A minibinder against a pyridoxamine 5'-phosphate oxidase family protein

The surface that the binder covered was mostly a stretch of beta strands, with exposed hydrophobic side chains and backbone groups, bordered by loops and arginines. It belonged to a pyridoxamine 5'-phosphate oxidase family protein from Microlunatus. Every structure and binding effect here was predicted by computer, and none was measured.

The target sequence was: MDEHAAGPAGDRAETGDNRAETGEISVLTPDECWQFVDAATIGRVGFVADDAVQIIPVNYLVADGILIRTLPDGVIAAQAGQPVAFHVDYHDASGIGWSVLMHGPLLEVDAIELDRIDNPGRVLPWAGGRRDRFLRLQPTDITGRRVHRIRNT

The starting binder, a helical chain of 65 residues, was: MITLKELIEEFKKESDPEELKKLSDQELFDEFLNYGQGQGHGDFFNSEDFNAEEDYEKVIKEIRK

Modelled complex:
């Protein structure tokens, strides 16, 4: 995809077969979604609280679902046991990237799993301090799309 | 390893302030993250020195100063 040429939808018509693939090419398979999500480290948790939708950034990693590093008494921790949305995206300097959305319950991480996260022998460069709390999003669905962020003309 | 303060200053120096004013706070935070990752600072964002939930408001406030 030529992310800087013209910038409008015309790029799809110029770069290849446009009719049969246009809608389906933009949609990611679940495997592509997980590959992209695994390559990123910060996403957003969405939920309803105080009669409004809340969208809160968090650090995460992919480990049997989404392992979220959060604050022990924060607004995300208050959603433990509840269904949430989780969204992550990326775009490069040209505006080309991807967007992935999941839904599922936030689950407690048991003590054995938490110990493995803090264990110096684990191959996880990402580790929270003692004041962090960990929750696991168990996705019940995952969808994603390739995105093209172009400034409005 | 870069510090949060240094990364924020680097981002502001390399950004057009008029374009940043057009962004919502969430969009601005995304641009900051994308900038830092593109400059090779992904290890900082994974470190104990950064917590997106805790640091979000501070990052936005400092960028908009």
């Amino acid at each position: 995809m030529d992310e800087h040429a013209a910038g409008p939808a015309g790029d799809r018509a110029e770069t290849g077969d446009n009719r049969a693939e246009t809608g389906e090419i933009s949609v990611l398979t679940p495997d592509e979604c997980w590959q992209f999500v695994d390559a990123a480290t910060i996403g957003r948790v969405g939920f309803v609280a105080d009669d409004a939708v809340q969208i809160i950034p968090v650090n995460y990693l992919v480990a049997d679902g989404i392992l979220i590093r959060t604050l022990p008494d924060g607004v995300i921790a208050a959603q433990a046991g509840q269904p949430v949305a989780f969204h992550v995206d990326y775009h490069d300097a040209s505006g080309i990237g991807w967007s992935v959305l999941m839904h599922g319950p936030l689950l407690e991480v048991d003590a054995i799993e938490l110990d493995r996260i803090d264990n110096p022998g684990r191959v996880l460069p990402w580790a929270g301090g003692r004041r962090d709390r960990f929750l696991r999003l168990q996705p019940t669905d995952i969808t994603g799309r390739r995105v093209h962020r172009i400034r409005n003309t | 390893m870069i510090t949060l303060k240094e990364l924020i200053e680097e981002f502001k120096k390399e950004s057009d302030p008029e374009e940043l004013k057009k962004l919502s706070d969430q969009e601005l935070f995304d641009e900051f993250l994308n900038y830092g990752q593109g400059q090779g600072h992904g290890d900082f964002f994974n470190s104990e020195d950064f917590n997106a939930e805790e640091d979000y408001e501070k990052v936005i406030k400092e960028i908009r100063k």

The binder's third helix lay across target Ile42, Arg44, Pro57 and His91. Its fourth helix, a loop and its fifth helix continued over target Asn59, Arg69 and Leu71. A script chose the mutations, and each mutant was built from and compared with the best design so far, the incumbent.

Predicted binding by the Q26M, N34M mutant surpassed that of the starting design. Binder Gln26 had hydrogen-bonded to target Arg44 and the Ile55 backbone, whereas Met26 rested against Arg44 and Pro57. Binder Asn34 had hydrogen-bonded to target His91, which Met34 only grazed. Nonpolar contact may have repaid the lost bonds, though neither mutation could be credited alone. Both were carried forward.

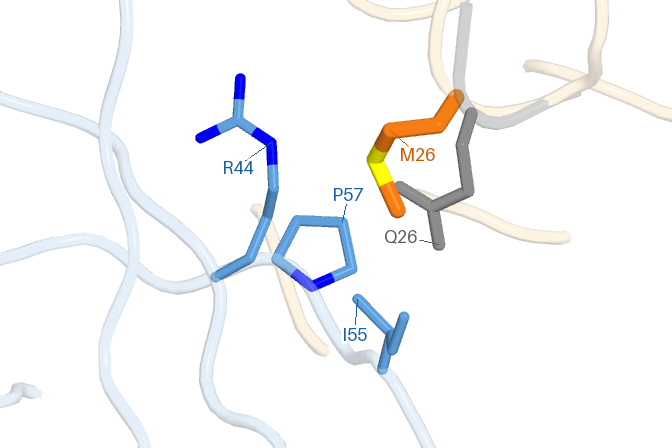
Q26M near target Arg44, Ile55 and Pro57, with the old side chain gray, the new one orange and target residues blue. Only one of the repeated predictions is pictured each time, with dashes for its possible hydrogen bonds; a bond that most other predictions lack is treated as absent in the text.

With D30S, F45V and E48I, the binder was expected to bind far worse, and it could not be placed reliably. In the third helix, Asp30 had formed a salt bridge with target Arg44, which serine cannot supply. Binder Phe45 had bonded through its backbone to target Asn59, and Glu48 to the target's Gly128 backbone. Any of the mutations could have been responsible.

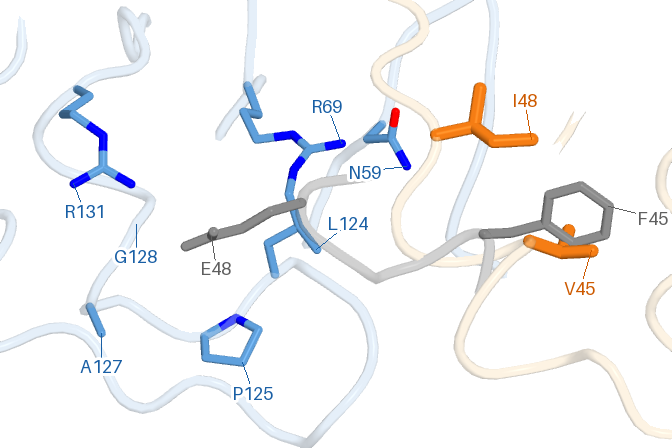
E48I and F45V overlaid on the earlier pose, near target Asn59, Arg69 and Gly128.

The next mutations, S47I and E53Y, greatly loosened the predicted hold, leaving the pose uncertain. Ser47, in the binder's loop, had only brushed target Arg69. Glu53, in the fifth helix, had nestled among target Ile56, Leu71 and Ile76, hydrogen-bonding to Thr70 and the Leu71 backbone and pairing backbones with Pro57. A tyrosine ring plausibly fitted that niche poorly, although it was not tested alone.

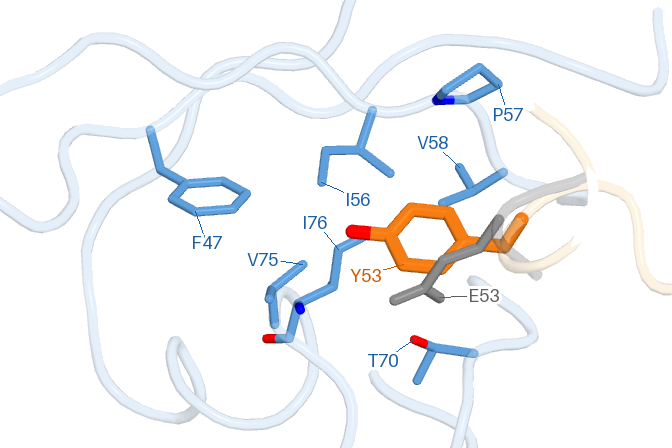
E53Y overlaid on the earlier pose, among target Ile56, Pro57, Thr70 and Ile76.

What Q37M did to predicted binding was leave it about as it was. Gln37, in the third helix, had no steady partner, and methionine just reached target Thr41, apparently too lightly to matter. Binder Ser47 also gained a backbone hydrogen bond to target Arg69, but the incumbent stayed.

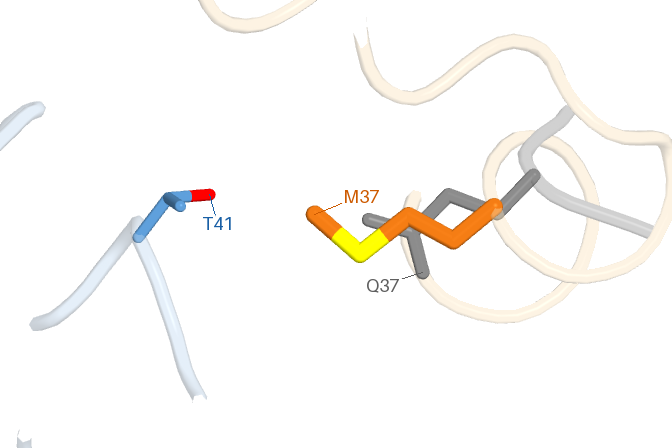
Q37M beside target Thr41.

Modelled binding by the N51S mutant resembled that of the incumbent. This binder loop residue had skimmed target Asn59, Arg69 and Leu71, and the smaller serine still skimmed the first two. Binder Glu53 gained contact with target Thr70. The amide seemed dispensable, but serine offered no advantage and was not kept.

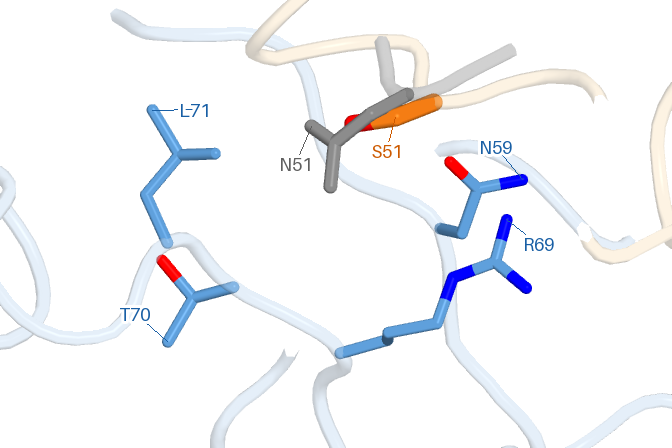
N51S near target Asn59, Arg69, Thr70 and Leu71.

Given F45R, N46F and E48T, the binder was predicted to bind much worse, with no trustworthy pose. Its fourth helix exchanged an aromatic ring for a positive charge at 45, and a ring replaced Asn46, which had leaned on target Arg122. The shorter threonine might not have reached target Gly128 as Glu48 had. These effects could not be separated.

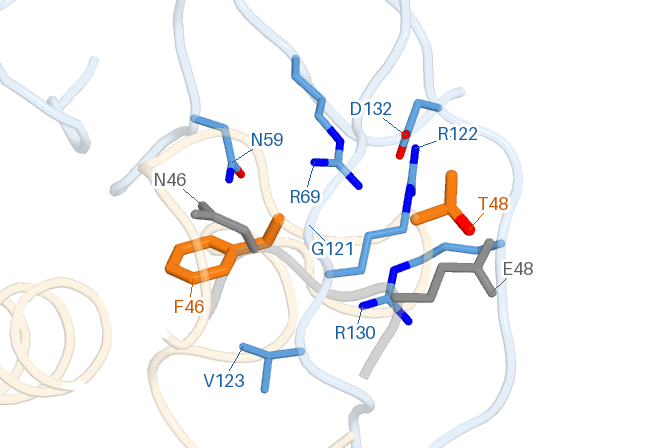
N46F and E48T near target Arg69, Arg122 and Arg130.

Then came N46H with F50L, and the computed hold was far looser, with no dependable placement. Binder Phe50 had set its ring against target Ile42 and bonded through its backbone to Arg69. Leucine kept the hydrophobic character without the flat face, which may have mattered, but histidine also replaced binder Asn46 beside target Arg122.

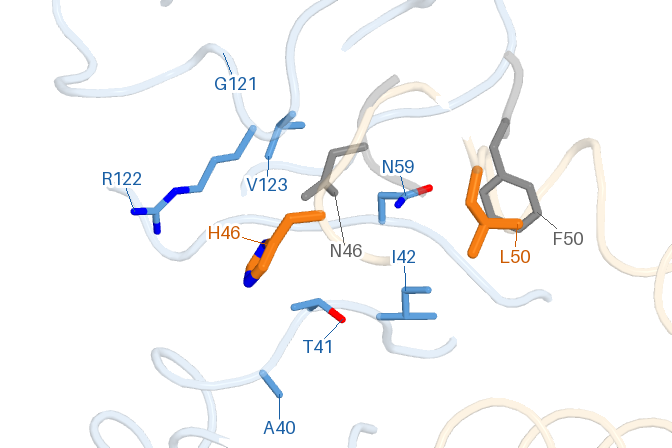
N46H and F50L near target Thr41, Ile42, Asn59 and Arg122.

The combination F45A, A52L and E53N sharply weakened predicted binding and left the pose in doubt. Binder Ala52 had fitted against target Ile42, Pro57 and Val58, its backbone bonded to Asn59, so leucine may have been too large. The same mutant, however, removed the binder's Phe45 ring and shortened the side chain that had reached target Thr70.

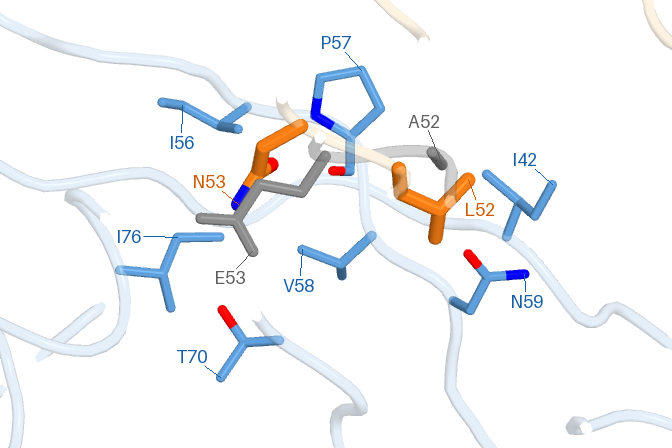
E53N and A52L overlaid on the earlier pose, near target Ile42, Pro57, Val58 and Thr70.

Predicted binding by the F50E mutant trailed far behind that of the incumbent, and no convincing pose emerged. Here a single mutation was responsible. A carboxylate had replaced the binder ring covering target Ile42, probably removing hydrophobic contact and unsettling the loop that bonded to target Arg69.

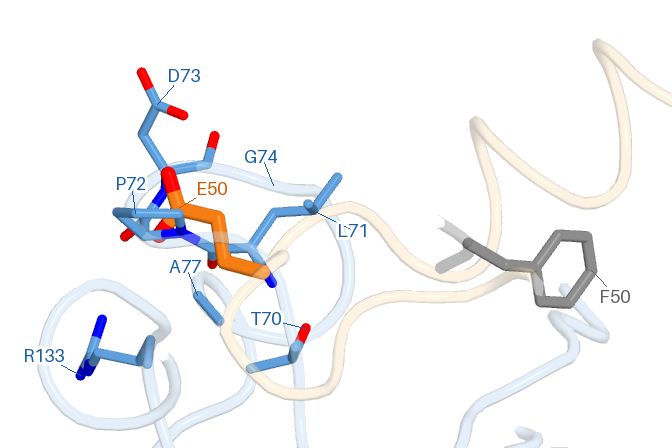
F50E overlaid on the earlier pose, with target Thr70, Leu71, Pro72 and Arg133.

With F45W, E48N and E54Q, the binder was expected to bind far worse, again without a reliable pose. On the binder, the ring at 45 grew, Glu48 lost length and charge beside target Gly128, and Glu54, resting on target Leu71, became neutral. Losing acids near target arginines might have hurt, as might the added bulk.

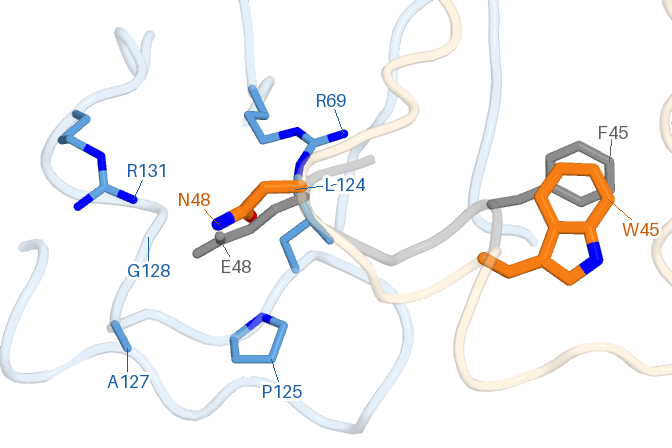
E48N and F45W overlaid on the earlier pose, near target Arg69, Pro125 and Gly128.

F29M and E53I together made the predicted grip much looser and the placement uncertain. Binder Phe29 had covered target Pro57, a natural partner for an aromatic ring. Isoleucine at 53 matched the nearby hydrocarbon but could not make glutamate's side-chain hydrogen bonds to target Thr70 and the Leu71 backbone. Either loss could have contributed.

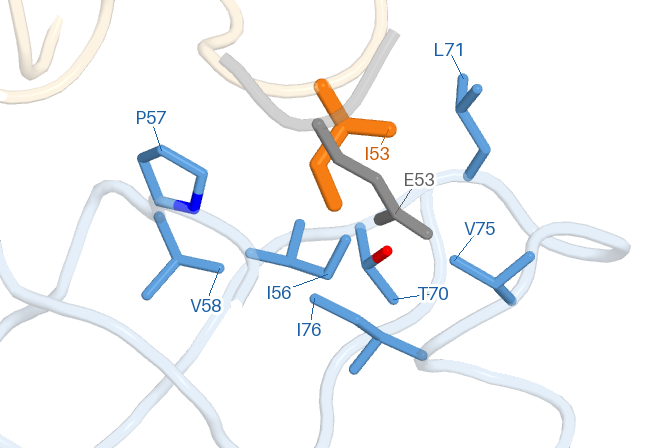
E53I among target Ile56, Pro57, Thr70, Leu71 and Ile76.

What M26Q and E48L did to modelled binding was weaken it. Binder Gln26 recovered hydrogen bonds to target Arg44 and Ile55 but gave up methionine's contact with Pro57. Binder Leu48 lost the bond to target Gly128 and only brushed Arg69, Pro125 and Arg130. New links from binder Glu31 to target Arg151 and binder Ser47 to target Arg69 evidently did not compensate, and the incumbent remained.

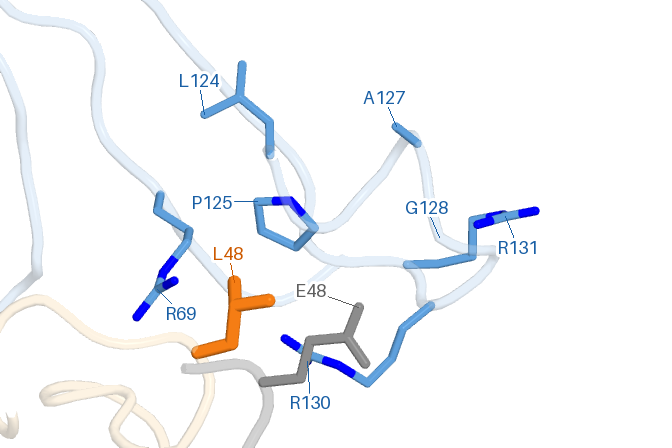
E48L near target Arg69, Pro125, Gly128 and Arg130.

Predicted binding by the L33I mutant surpassed that of the incumbent. Both side chains, in the third helix, lay against target Ile42. Around that residue, binder Phe45 gained contact and Ala52 lost it, while binder Ser47 bonded to target Arg69. Isoleucine's different branching may have improved the fit of this hydrophobic cluster. This mutant became the incumbent.

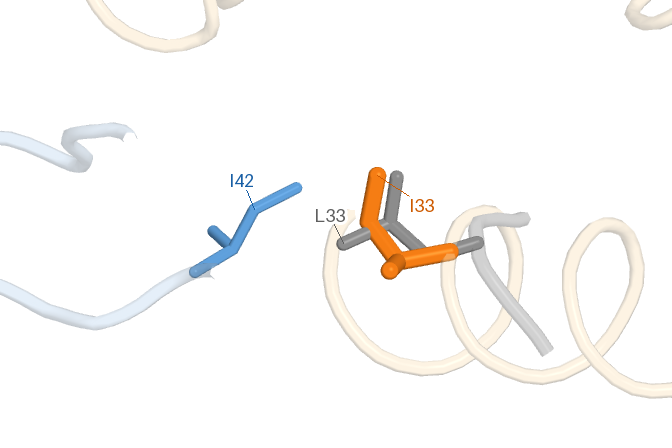
L33I against target Ile42.

If E31Y, N46D and E53N were made, the binder was predicted to bind much worse, with no credible pose. Binder Glu31 had hydrogen-bonded to target His91, and Asn46 now lay against target Thr41 in the incumbent. Asparagine at 53 was perhaps too short to reach glutamate's partners, but the added ring and the new charge were suspects too.

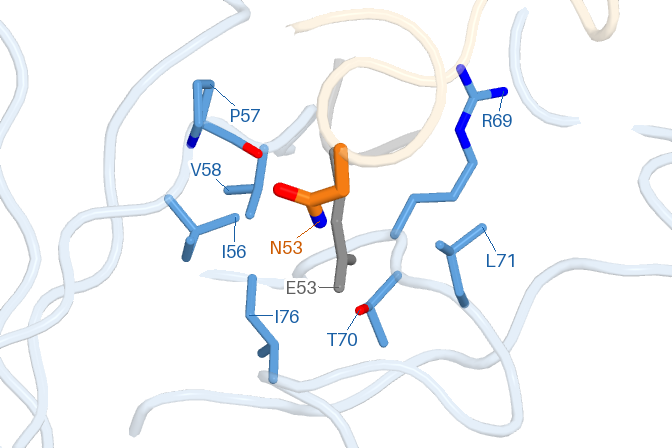
E53N overlaid on the earlier pose, near target Pro57, Thr70, Leu71 and Ile76.

The mutation N51D loosened the computed hold and was dropped. Where binder Asn51 had made only glancing contacts, aspartate formed a salt bridge with target Arg69 but also approached target Asp132. Binder Ala52 regained contact with target Ile42. Repulsion between the acids may have outweighed these gains, consistent with neutral serine being tolerated here.

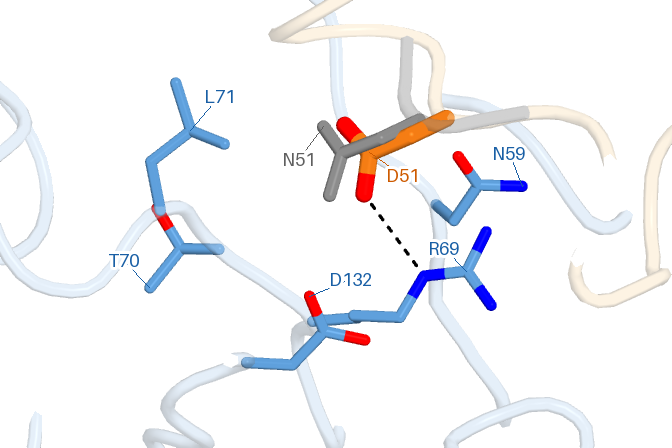
N51D near target Asn59, Arg69 and Asp132.

What G38N did to predicted binding was weaken it, so the incumbent stood. Gly38, in the binder's third helix, had no steady contact, and asparagine merely grazed target Tyr90. The contacts did not really explain the loss.

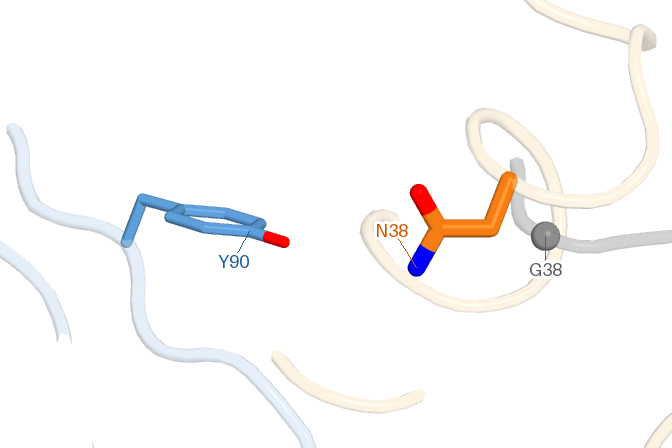
G38N beside target Tyr90.

Modelled binding by the M34N, G38N, G42K mutant surpassed that of the incumbent. Binder Met34 had rested on target His91; now Asn34 and Asn38 both lay against Tyr90 and bonded to the His91 backbone, with Asn38 also hydrogen-bonding to Tyr90 and touching Asp92. Replacing an unengaged glycine in the fourth helix, Lys42 bonded to the target's Ala39 backbone and touched Thr41. Binder Gln37 and Phe45 also engaged Thr41, while Met26 lost contact with target Arg44 and Ile55. Since G38N alone had hurt, its effect apparently depended on its neighbors. All three mutations were kept.

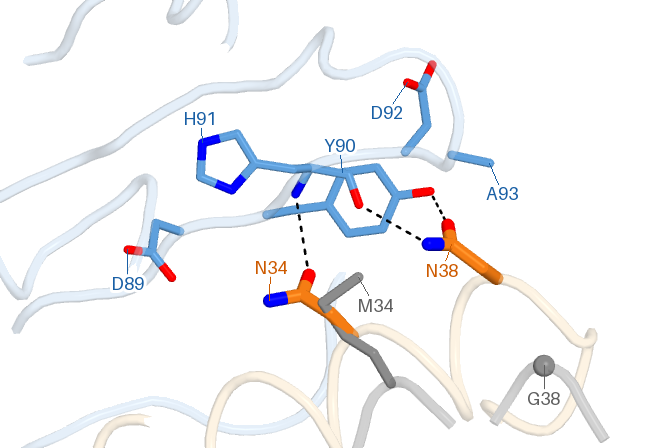
G38N and M34N near target Tyr90, His91 and Asp92.

That mutant was the best overall, predicted to bind far better than the start and with a confidently modelled interface. It carried Q26M, L33I, G38N and G42K, with position 34 back to asparagine.

Its sequence was: MITLKELIEEFKKESDPEELKKLSDMELFDEFINYGQNQGHKDFFNSEDFNAEEDYEKVIKEIRK

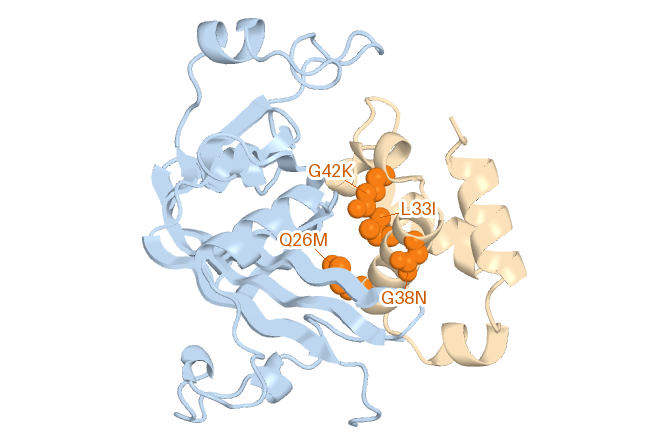
The final complex, with the target pale blue, the binder pale orange and side chains differing from the start as orange spheres.

So what did this target want? The predictions favored hydrophobic cover for target Ile42, from binder Ile33, Phe45, Phe50 and a small Ala52, and for target Pro57, from binder Met26, Phe29 and Tyr56. Around that core they favored an acid at binder position 30 facing target Arg44, glutamate at 53 reaching target Thr70 and Leu71, and backbone bonds to target Pro57, Asn59 and Arg69. At the edge, they favored binder Asn34, Asn38 and Lys42 as a set, offering hydrogen bonds around target Tyr90, His91 and Ala39.

They disfavored an acid in place of binder Phe50, an acid at 51 near target Asp132, and Asn38 introduced alone. Every mutant that replaced binder Phe45, Asn46, Glu48 or Glu53 also fared worse in the predictions, but always with other mutations present, so the case for keeping each of those remained circumstantial.